# Designing a minibinder against coenzyme PQQ synthesis D

An exposed strand edge offers backbone hydrogen bonds that demand precise alignment, while a hydrophobic surface needs side chains shaped to cover it. The site on our target, coenzyme PQQ synthesis D from Halanaerobiales, poses both problems at once, with charged residues close by. All structures and binding effects here are predicted by computation, not measured in a laboratory.

Target sequence: MPRKKNLLEMKPRRRENIDWQEDEDGNLTLIIKRNGWIDRIFQKVFKTPKQTTLELDKVGSFVWLECDGNQDLNQIAKKLKKQYPEEAAPVYDRLVTFIGILKNNGLITLK

Starting binder, 94 residues: DKFYEPVYILIKIKDGKPEIIEENSEYLSEKEKKIVEEVKKLNLSNKETLEEIKKLFRKVGFLAIAQTELPDGSYPDLFIGVGGAEALKKRLNQ

The predicted pose of the binder on its target:
């Protein structure tokens, strides 16, 4: 069993030099690095894609900003329940799925 | 390896109609499956169909929409809906 730590006890941290843009509503669009999981899916459809972007909703944008390396997923989930009680529900399922996307695309580390 | 392989649906919008190009959908919930069937029925403009897809997927979880730029600088209308949180959570808690 190489992994004993519960995912919710891990602390996500945004990798350095990840670019993003913010719109007027505060929603973020991230620039996906080459050879991440999502980029590989797009490569199946297109021969030479230049870059892939990931558009987040307000809940995903909040989570992205909270990935500061100093909070575990339990703490982020509690903040989500407080800030977006309806939009983020079911909080733990949504958070875990979103963190998986970020990790698979090389956008965060988990410790 | 496959630790973070969430469920996805690759969608192309052509002439206002969404087409599912590829999916990794083994663990879609029944609620997510119903949303996919509603998406398949859309036939608006490309922009309106995109916005309706976003609204529909927001009902079932986090929405993450990925687009890619083609060599000529244009962006195709390709979308990834994210679902299957139960399968991912189960895998991560092992």

Changes are always to the binder, and target residues are labelled as such. Each design is built from and compared with the working design, the best so far.

## 1. P6→I, K54→E and E86→I

Loop residue P6 rests against target W37 and I101. On the helices, K54 forms a salt bridge with target E55, and E86 lies near the like-charged target D93. Predicted binding is far weaker, with no reliable placement of the binder. Reversing the charge facing target E55 may cause repulsion, but the changes cannot be separated.

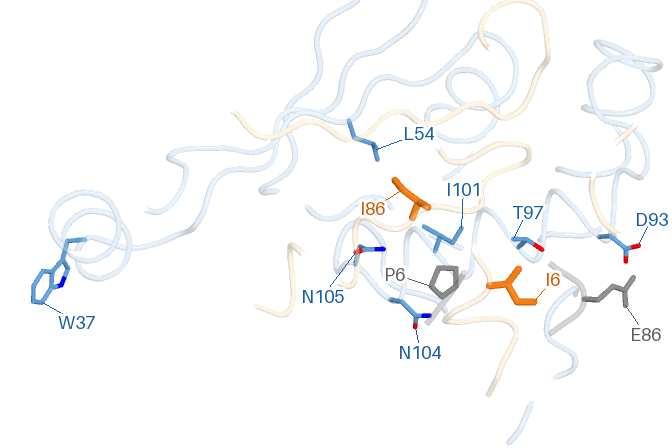
P6→I and E86→I near target W37, I101 and D93, with old side chains gray, new ones orange and target residues blue. Only one of the repeated predictions is pictured each time, with dashes for its possible hydrogen bonds; the text follows the consensus of the predictions, so the two can differ.

## 2. Q67→L

Q67, in strand 3, pairs its backbone with that of target T53. The design scores below the start, and its binding geometry is uncertain. Leucine offers the same backbone groups, so this contact does not explain the loss.

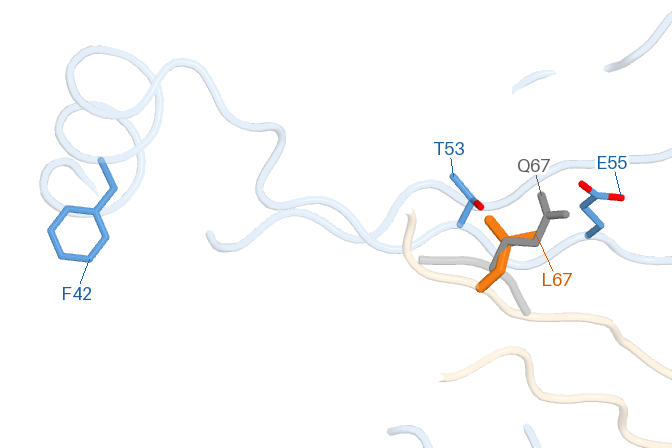
Q67→L beside target F42, T53 and E55.

## 3. A64→Q

A64, earlier in that strand, touches target L54. Predicted binding is essentially unchanged, and the start remains the working design. Glutamine also reaches target F98, but binder L78 leaves target F42, perhaps cancelling the gain.

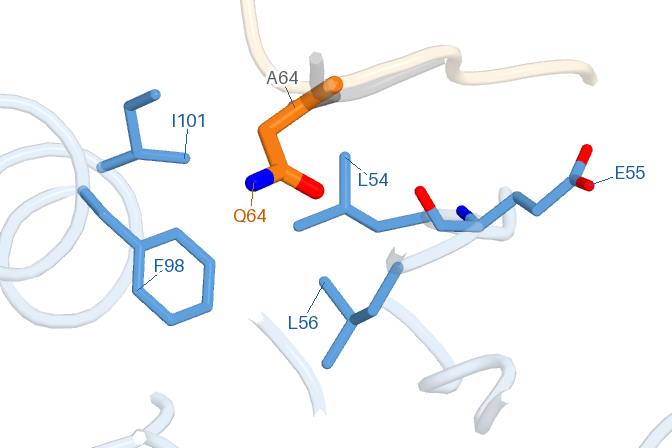
A64→Q near target L54, L56 and F98.

## 4. Y4→F, G61→M and P76→K

Loop residue Y4 lies against target G100, K103 and L110, its backbone bonding to target N104. G61, in another loop, grazes target R94, and P76 in strand 4 meets target F46. The combination is predicted to weaken binding, and no dependable complex emerges. Placing a charge beside a phenyl ring is one possible cost.

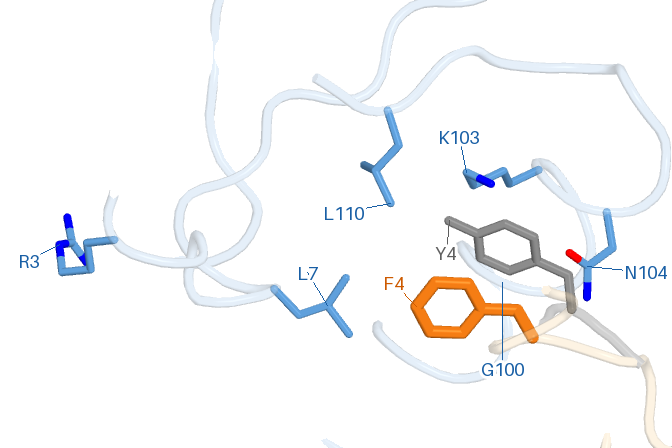
Y4→F among target G100, K103, N104 and L110.

## 5. Q67→S, T68→G and L88→E

Q67 pairs with target T53. Its neighbour T68 nestles among target F42, F46, P49 and T52, hydrogen-bonding to target Q51 and T52, while L88 in helix 3 covers target V96 and T97. Predicted binding is reduced, and the new contacts are unclear. Glycine may remove packing and loosen the strand, and glutamate is a poor cover for valine.

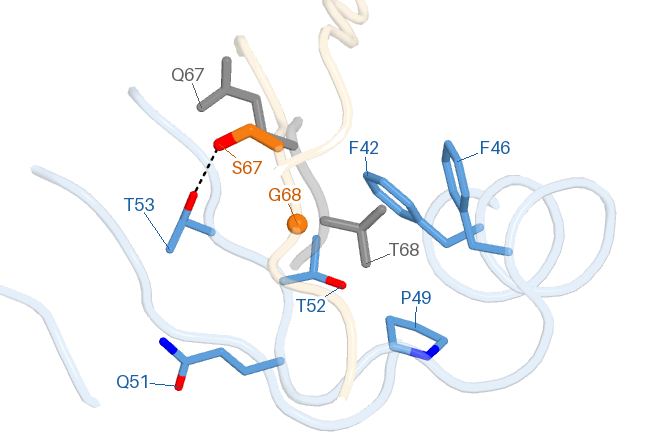
T68→G and Q67→S near target F42, P49, T52 and T53.

## 6. Y4→G and T68→V

Y4 covers target G100, K103 and L110, and T68 combines packing with hydrogen bonds around target T52. This design scores below the start and cannot be placed with confidence. Valine keeps threonine's shape without its hydroxyl, and glycine discards a whole ring; either loss could matter.

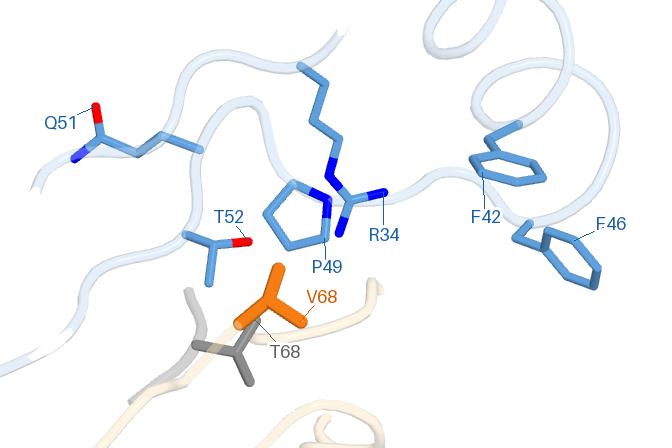
T68→V beside target F42, P49, Q51 and T52.

## 7. F62→R

F62, in the loop before strand 3, has no consistent target partner. Arginine is predicted to weaken binding, leaving the arrangement unresolved. No lost contact accounts for this, though the loop may need a hydrophobic residue to sit properly.

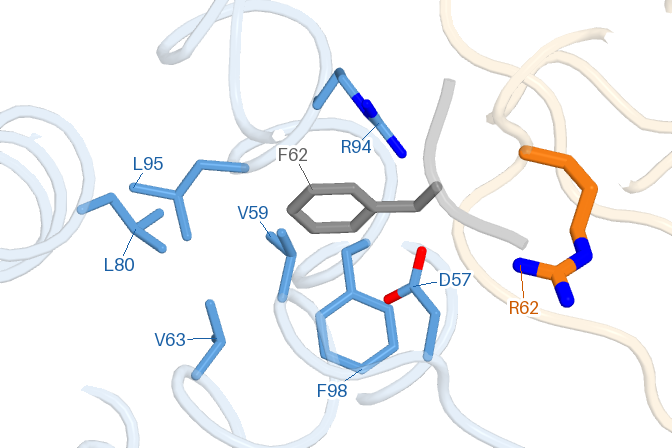
F62→R with target V59, R94 and F98.

## 8. E22→Q and L63→Y

E22 in strand 2 forms a salt bridge with target K44, and L63 in strand 3 brushes target E55, D57 and R94. Predicted binding is weaker, with no trustworthy pose. Lost charge pairing or crowding by tyrosine could be responsible.

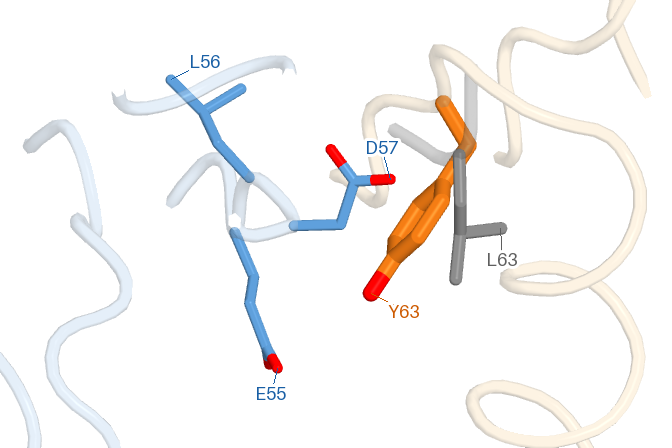
L63→Y beside target E55, L56 and D57.

## 9. A64→Q and D77→V

A64 contacts target L54, while D77 in strand 4 makes no lasting contact. The pair scores above the start and becomes the working design.

The binder shifts. Q64 now meets target L54, L56 and F98, the F62 backbone bonds to target D57, and binder L10 and K12 reach target F46. Some contacts go, including the bond from binder Y4 to target N104. Since A64→Q alone is neutral, D77→V makes the difference, by itself or together with Q64. Valine also lacks a steady partner, so it may act indirectly through its preference for strands.

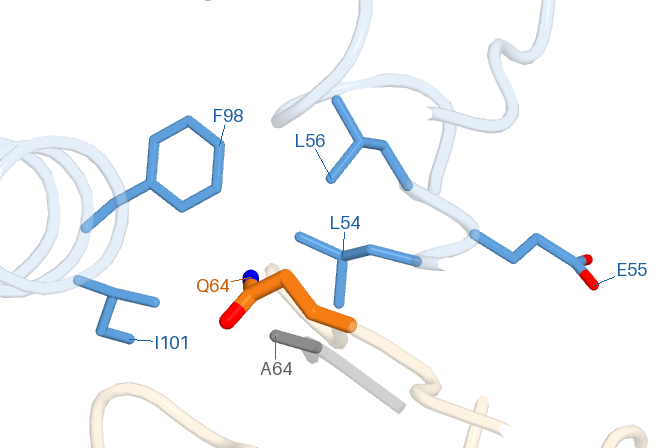
A64→Q among target L54, L56, F98 and I101.

## 10. E48→K, R58→K and P76→V

In helix 2, E48 has no regular partner and R58 forms a salt bridge with target E55. P76 lies against target F42 and F46. Predicted binding is sharply reduced, and the complex is poorly defined. Lysine may fail to reproduce arginine's reach and hydrogen bonding, although no change is isolated.

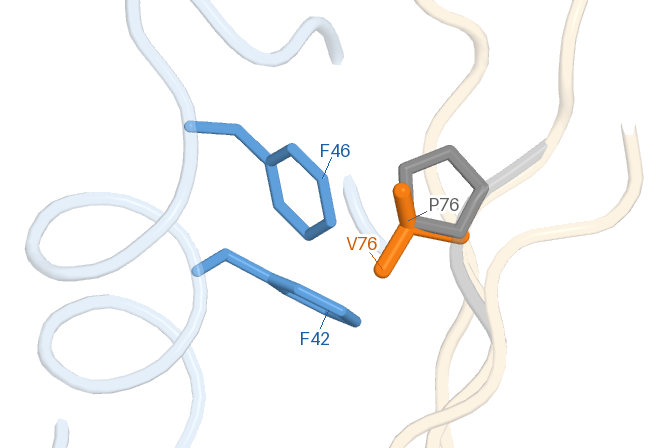
P76→V, laid onto the earlier design's pose, beside target F42 and F46.

## 11. L63→G

In the shifted pose, L63 hydrogen-bonds to target D57 through its backbone. Removing the side chain is predicted to strengthen binding, and the change is kept. G63 preserves that bonding, the G61 backbone also reaches target D57, and binder R58 gains salt bridges to target D23 and D25. Glycine's flexibility probably lets the entrance to the strand settle against the target.

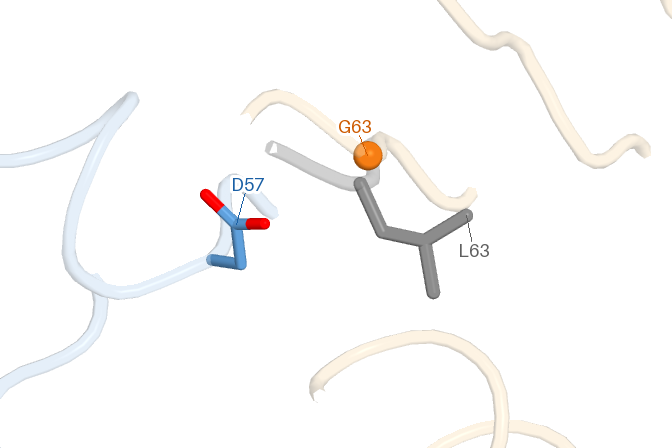
L63→G next to target D57.

## 12. E22→P

E22 still pairs with target K44. The design scores below the working design. Proline makes no sustained contact, and binder L78 leaves target I41. The lost salt bridge may contribute, but proline also lacks a backbone NH and may distort strand 2.

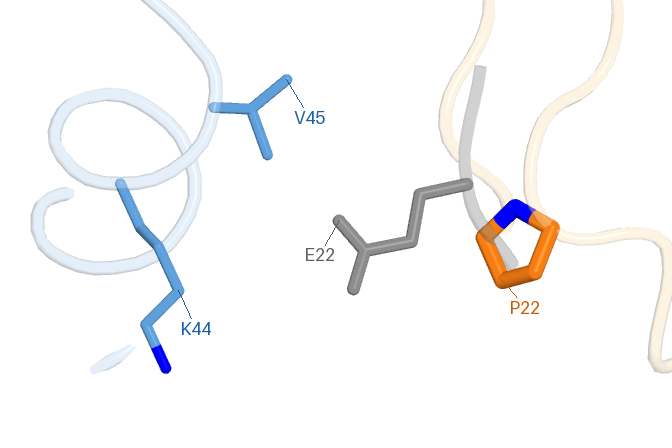
E22→P near target K44 and V45.

## 13. E22→T and K54→R

E22 pairs with target K44, while K54 lies along target E55 in a salt bridge. Predicted binding is much weaker, with no convincing placement. Arginine preserves the charge, so the cost may lie in its shape, in the change at position 22, or in both.

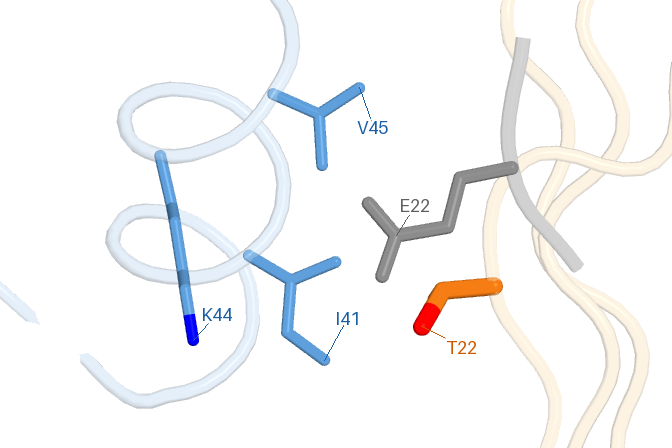
E22→T near target I41, K44 and V45.

## 14. E22→Y, G81→I and R91→Q

E22 bridges to target K44, G81 in strand 4 skims target I101, and R91 in helix 3 has no stable partner. Predicted binding is improved, and all three changes enter the working design.

None of the new residues holds a target contact, so the bridge to target K44 is dispensable here. Elsewhere, binder F3 gains target V96, Y4 gains target D93, and R58 bonds to the backbone of target E55 while leaving target D23. Binder P6 and Y8 release target W37 and I41, respectively. The benefit appears indirect and cannot be assigned to one change.

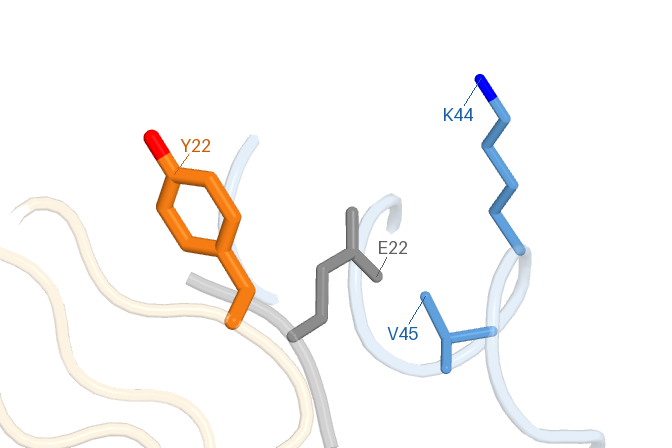
E22→Y near target K44 and V45.

## 15. L78→V and L88→R

L78 in strand 4 covers target I38 and F42, and L88 now only grazes target D93. These changes are predicted to weaken binding. The shorter valine scarcely reaches target F42, and R88 sits near the positive target R94. Lost packing and repulsion plausibly outweigh gains elsewhere, such as binder P6 returning to target W37.

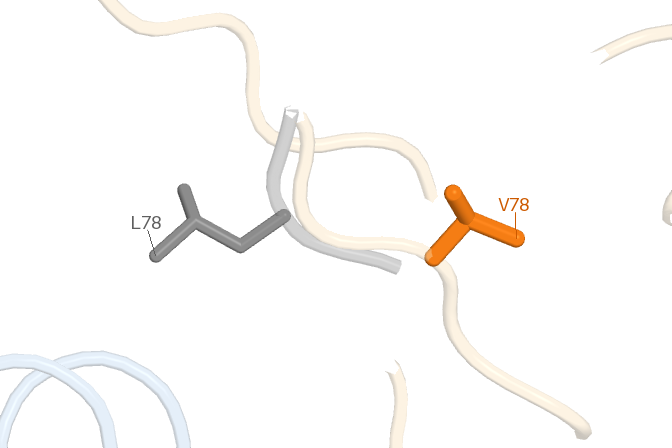
L78→V, with the old binder laid onto the new pose and no target residue close enough to draw.

## 16. Q67→L, P71→E and P76→V

Q67 pairs with target T53, loop residue P71 has no persistent contact, and P76 touches target F42 and F46. Predicted binding is stronger, making this the working design.

L67 and V76 keep the old contacts, E71 brushes target T48 and K50, and binder L10 leaves target F46. Replacing prolines may relax strand 4 and the preceding loop. Q67→L is unfavorable alone in design 2, and P76→V belongs to the much lower-scoring design 10, so their effects may depend on context or be masked by their companions.

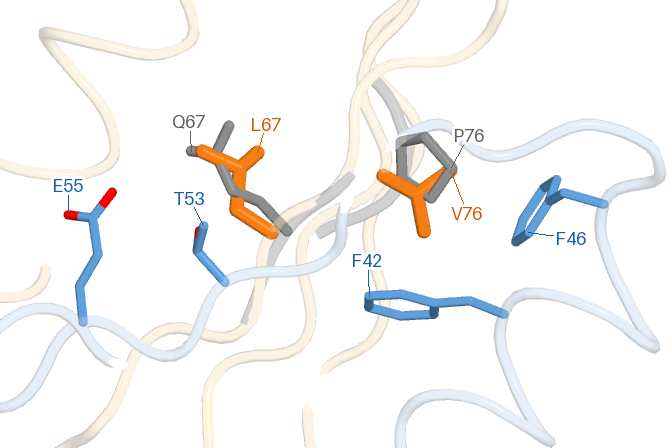
Q67→L and P76→V with target F42, F46, T53 and E55.

## 17. Y8→W and V82→Q

Y8 in strand 1 leans on target W37. Loop residue V82 sits against target R94, T97 and F98, its backbone bonding to that arginine. The result scores below the working design. Q82 retains valine's contacts, but W8 loses target W37, and binder Q64 loses a hydrogen bond to target D57. Although binder R58 regains its bridge to target E55, the larger ring or more polar glutamine may fit less well.

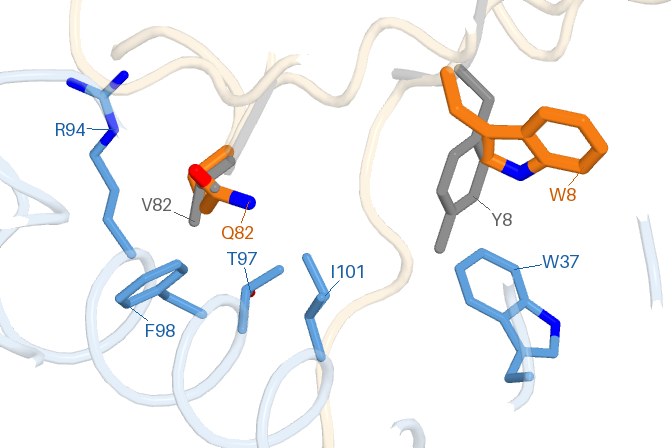
V82→Q and Y8→W with target W37, R94, T97 and F98.

## 18. E71→Y

E71 makes only glancing contact with target T48 and K50. Predicted binding is about the same, so glutamate stays. Tyrosine does settle against both residues, but covering this polar loop seems to be worth little.

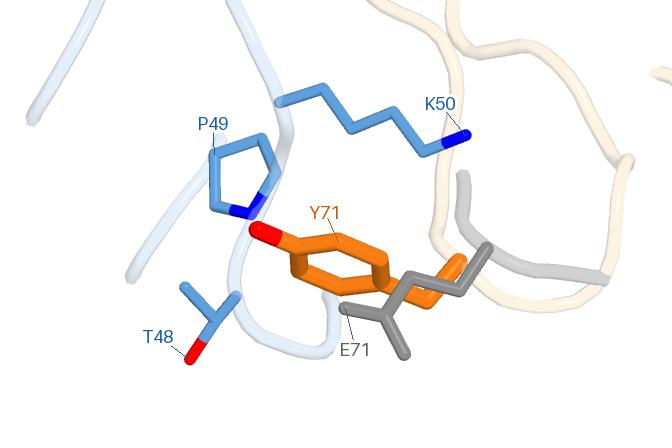
E71→Y beside target T48, P49 and K50.

## 19. L67→F

L67 pairs with the backbone of target T53. The design scores roughly level with the working design and is not adopted. Phenylalanine keeps the pairing and adds packing against target T53 and E55, while binder F3 reaches target K103 and L110, and Y8 regains target I41. More contact need not mean stronger predicted binding.

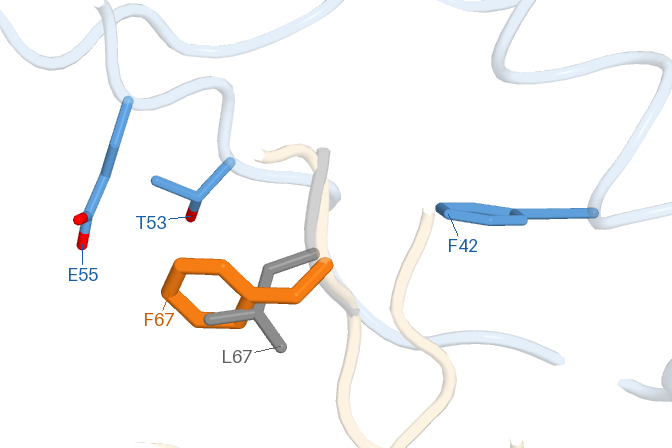
L67→F beside target F42, T53 and E55.

## What this target wants from a binder

Design 16 is the best overall and scores far above the start. It carries E22→Y, L63→G, A64→Q, Q67→L, P71→E, P76→V, D77→V, G81→I and R91→Q.

Final sequence: DKFYEPVYILIKIKDGKPEIIYENSEYLSEKEKKIVEEVKKLNLSNKETLEEIKKLFRKVGFGQIALTELEDGSYVVLFIIVGGAEALKKQLNQ

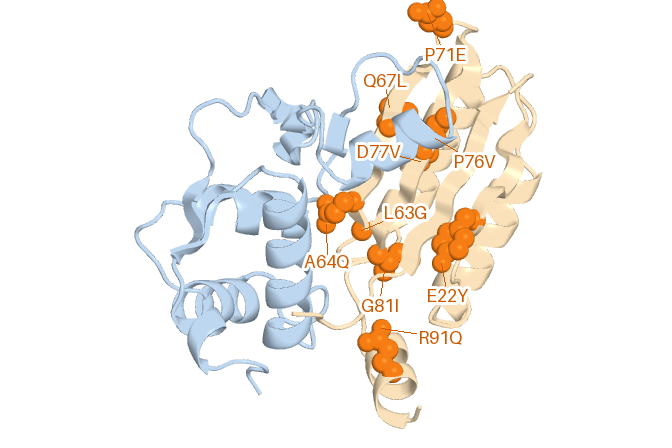
The final complex, with the target pale blue, the binder pale orange and side chains that differ from the start as orange spheres.

The predictions favor a strand whose backbone, at binder positions 65, 67 and 69, pairs with target E55, T53 and K50. At its entrance, flexible G63 and polar Q64 engage target D57. Farther along, T68 supplies both compact packing and a hydroxyl.

Around this strand, they favor hydrophobic cover. Binder A66, L70, V76 and L78 spread over target I38, F42 and F46, Y8 meets target W37, and F62 and V82 lie against target R94 and F98. Aromatic F3 and Y4 extend the interface along the same target helix. Binder K54 and R58 supply positive side chains near target E55 and D57.

The predictions argue against arginine at binder position 62 and proline at 22. Less certainly, because the changes come in groups, they discourage replacing Y4, K54, R58 or T68, shortening L78, enlarging Y8, or putting a charge at 76 or 88. Positions without a steady target contact also deserve attention, as valine at 77 shows, whereas extra aromatic contact at 67 or 71 brings no clear predicted gain.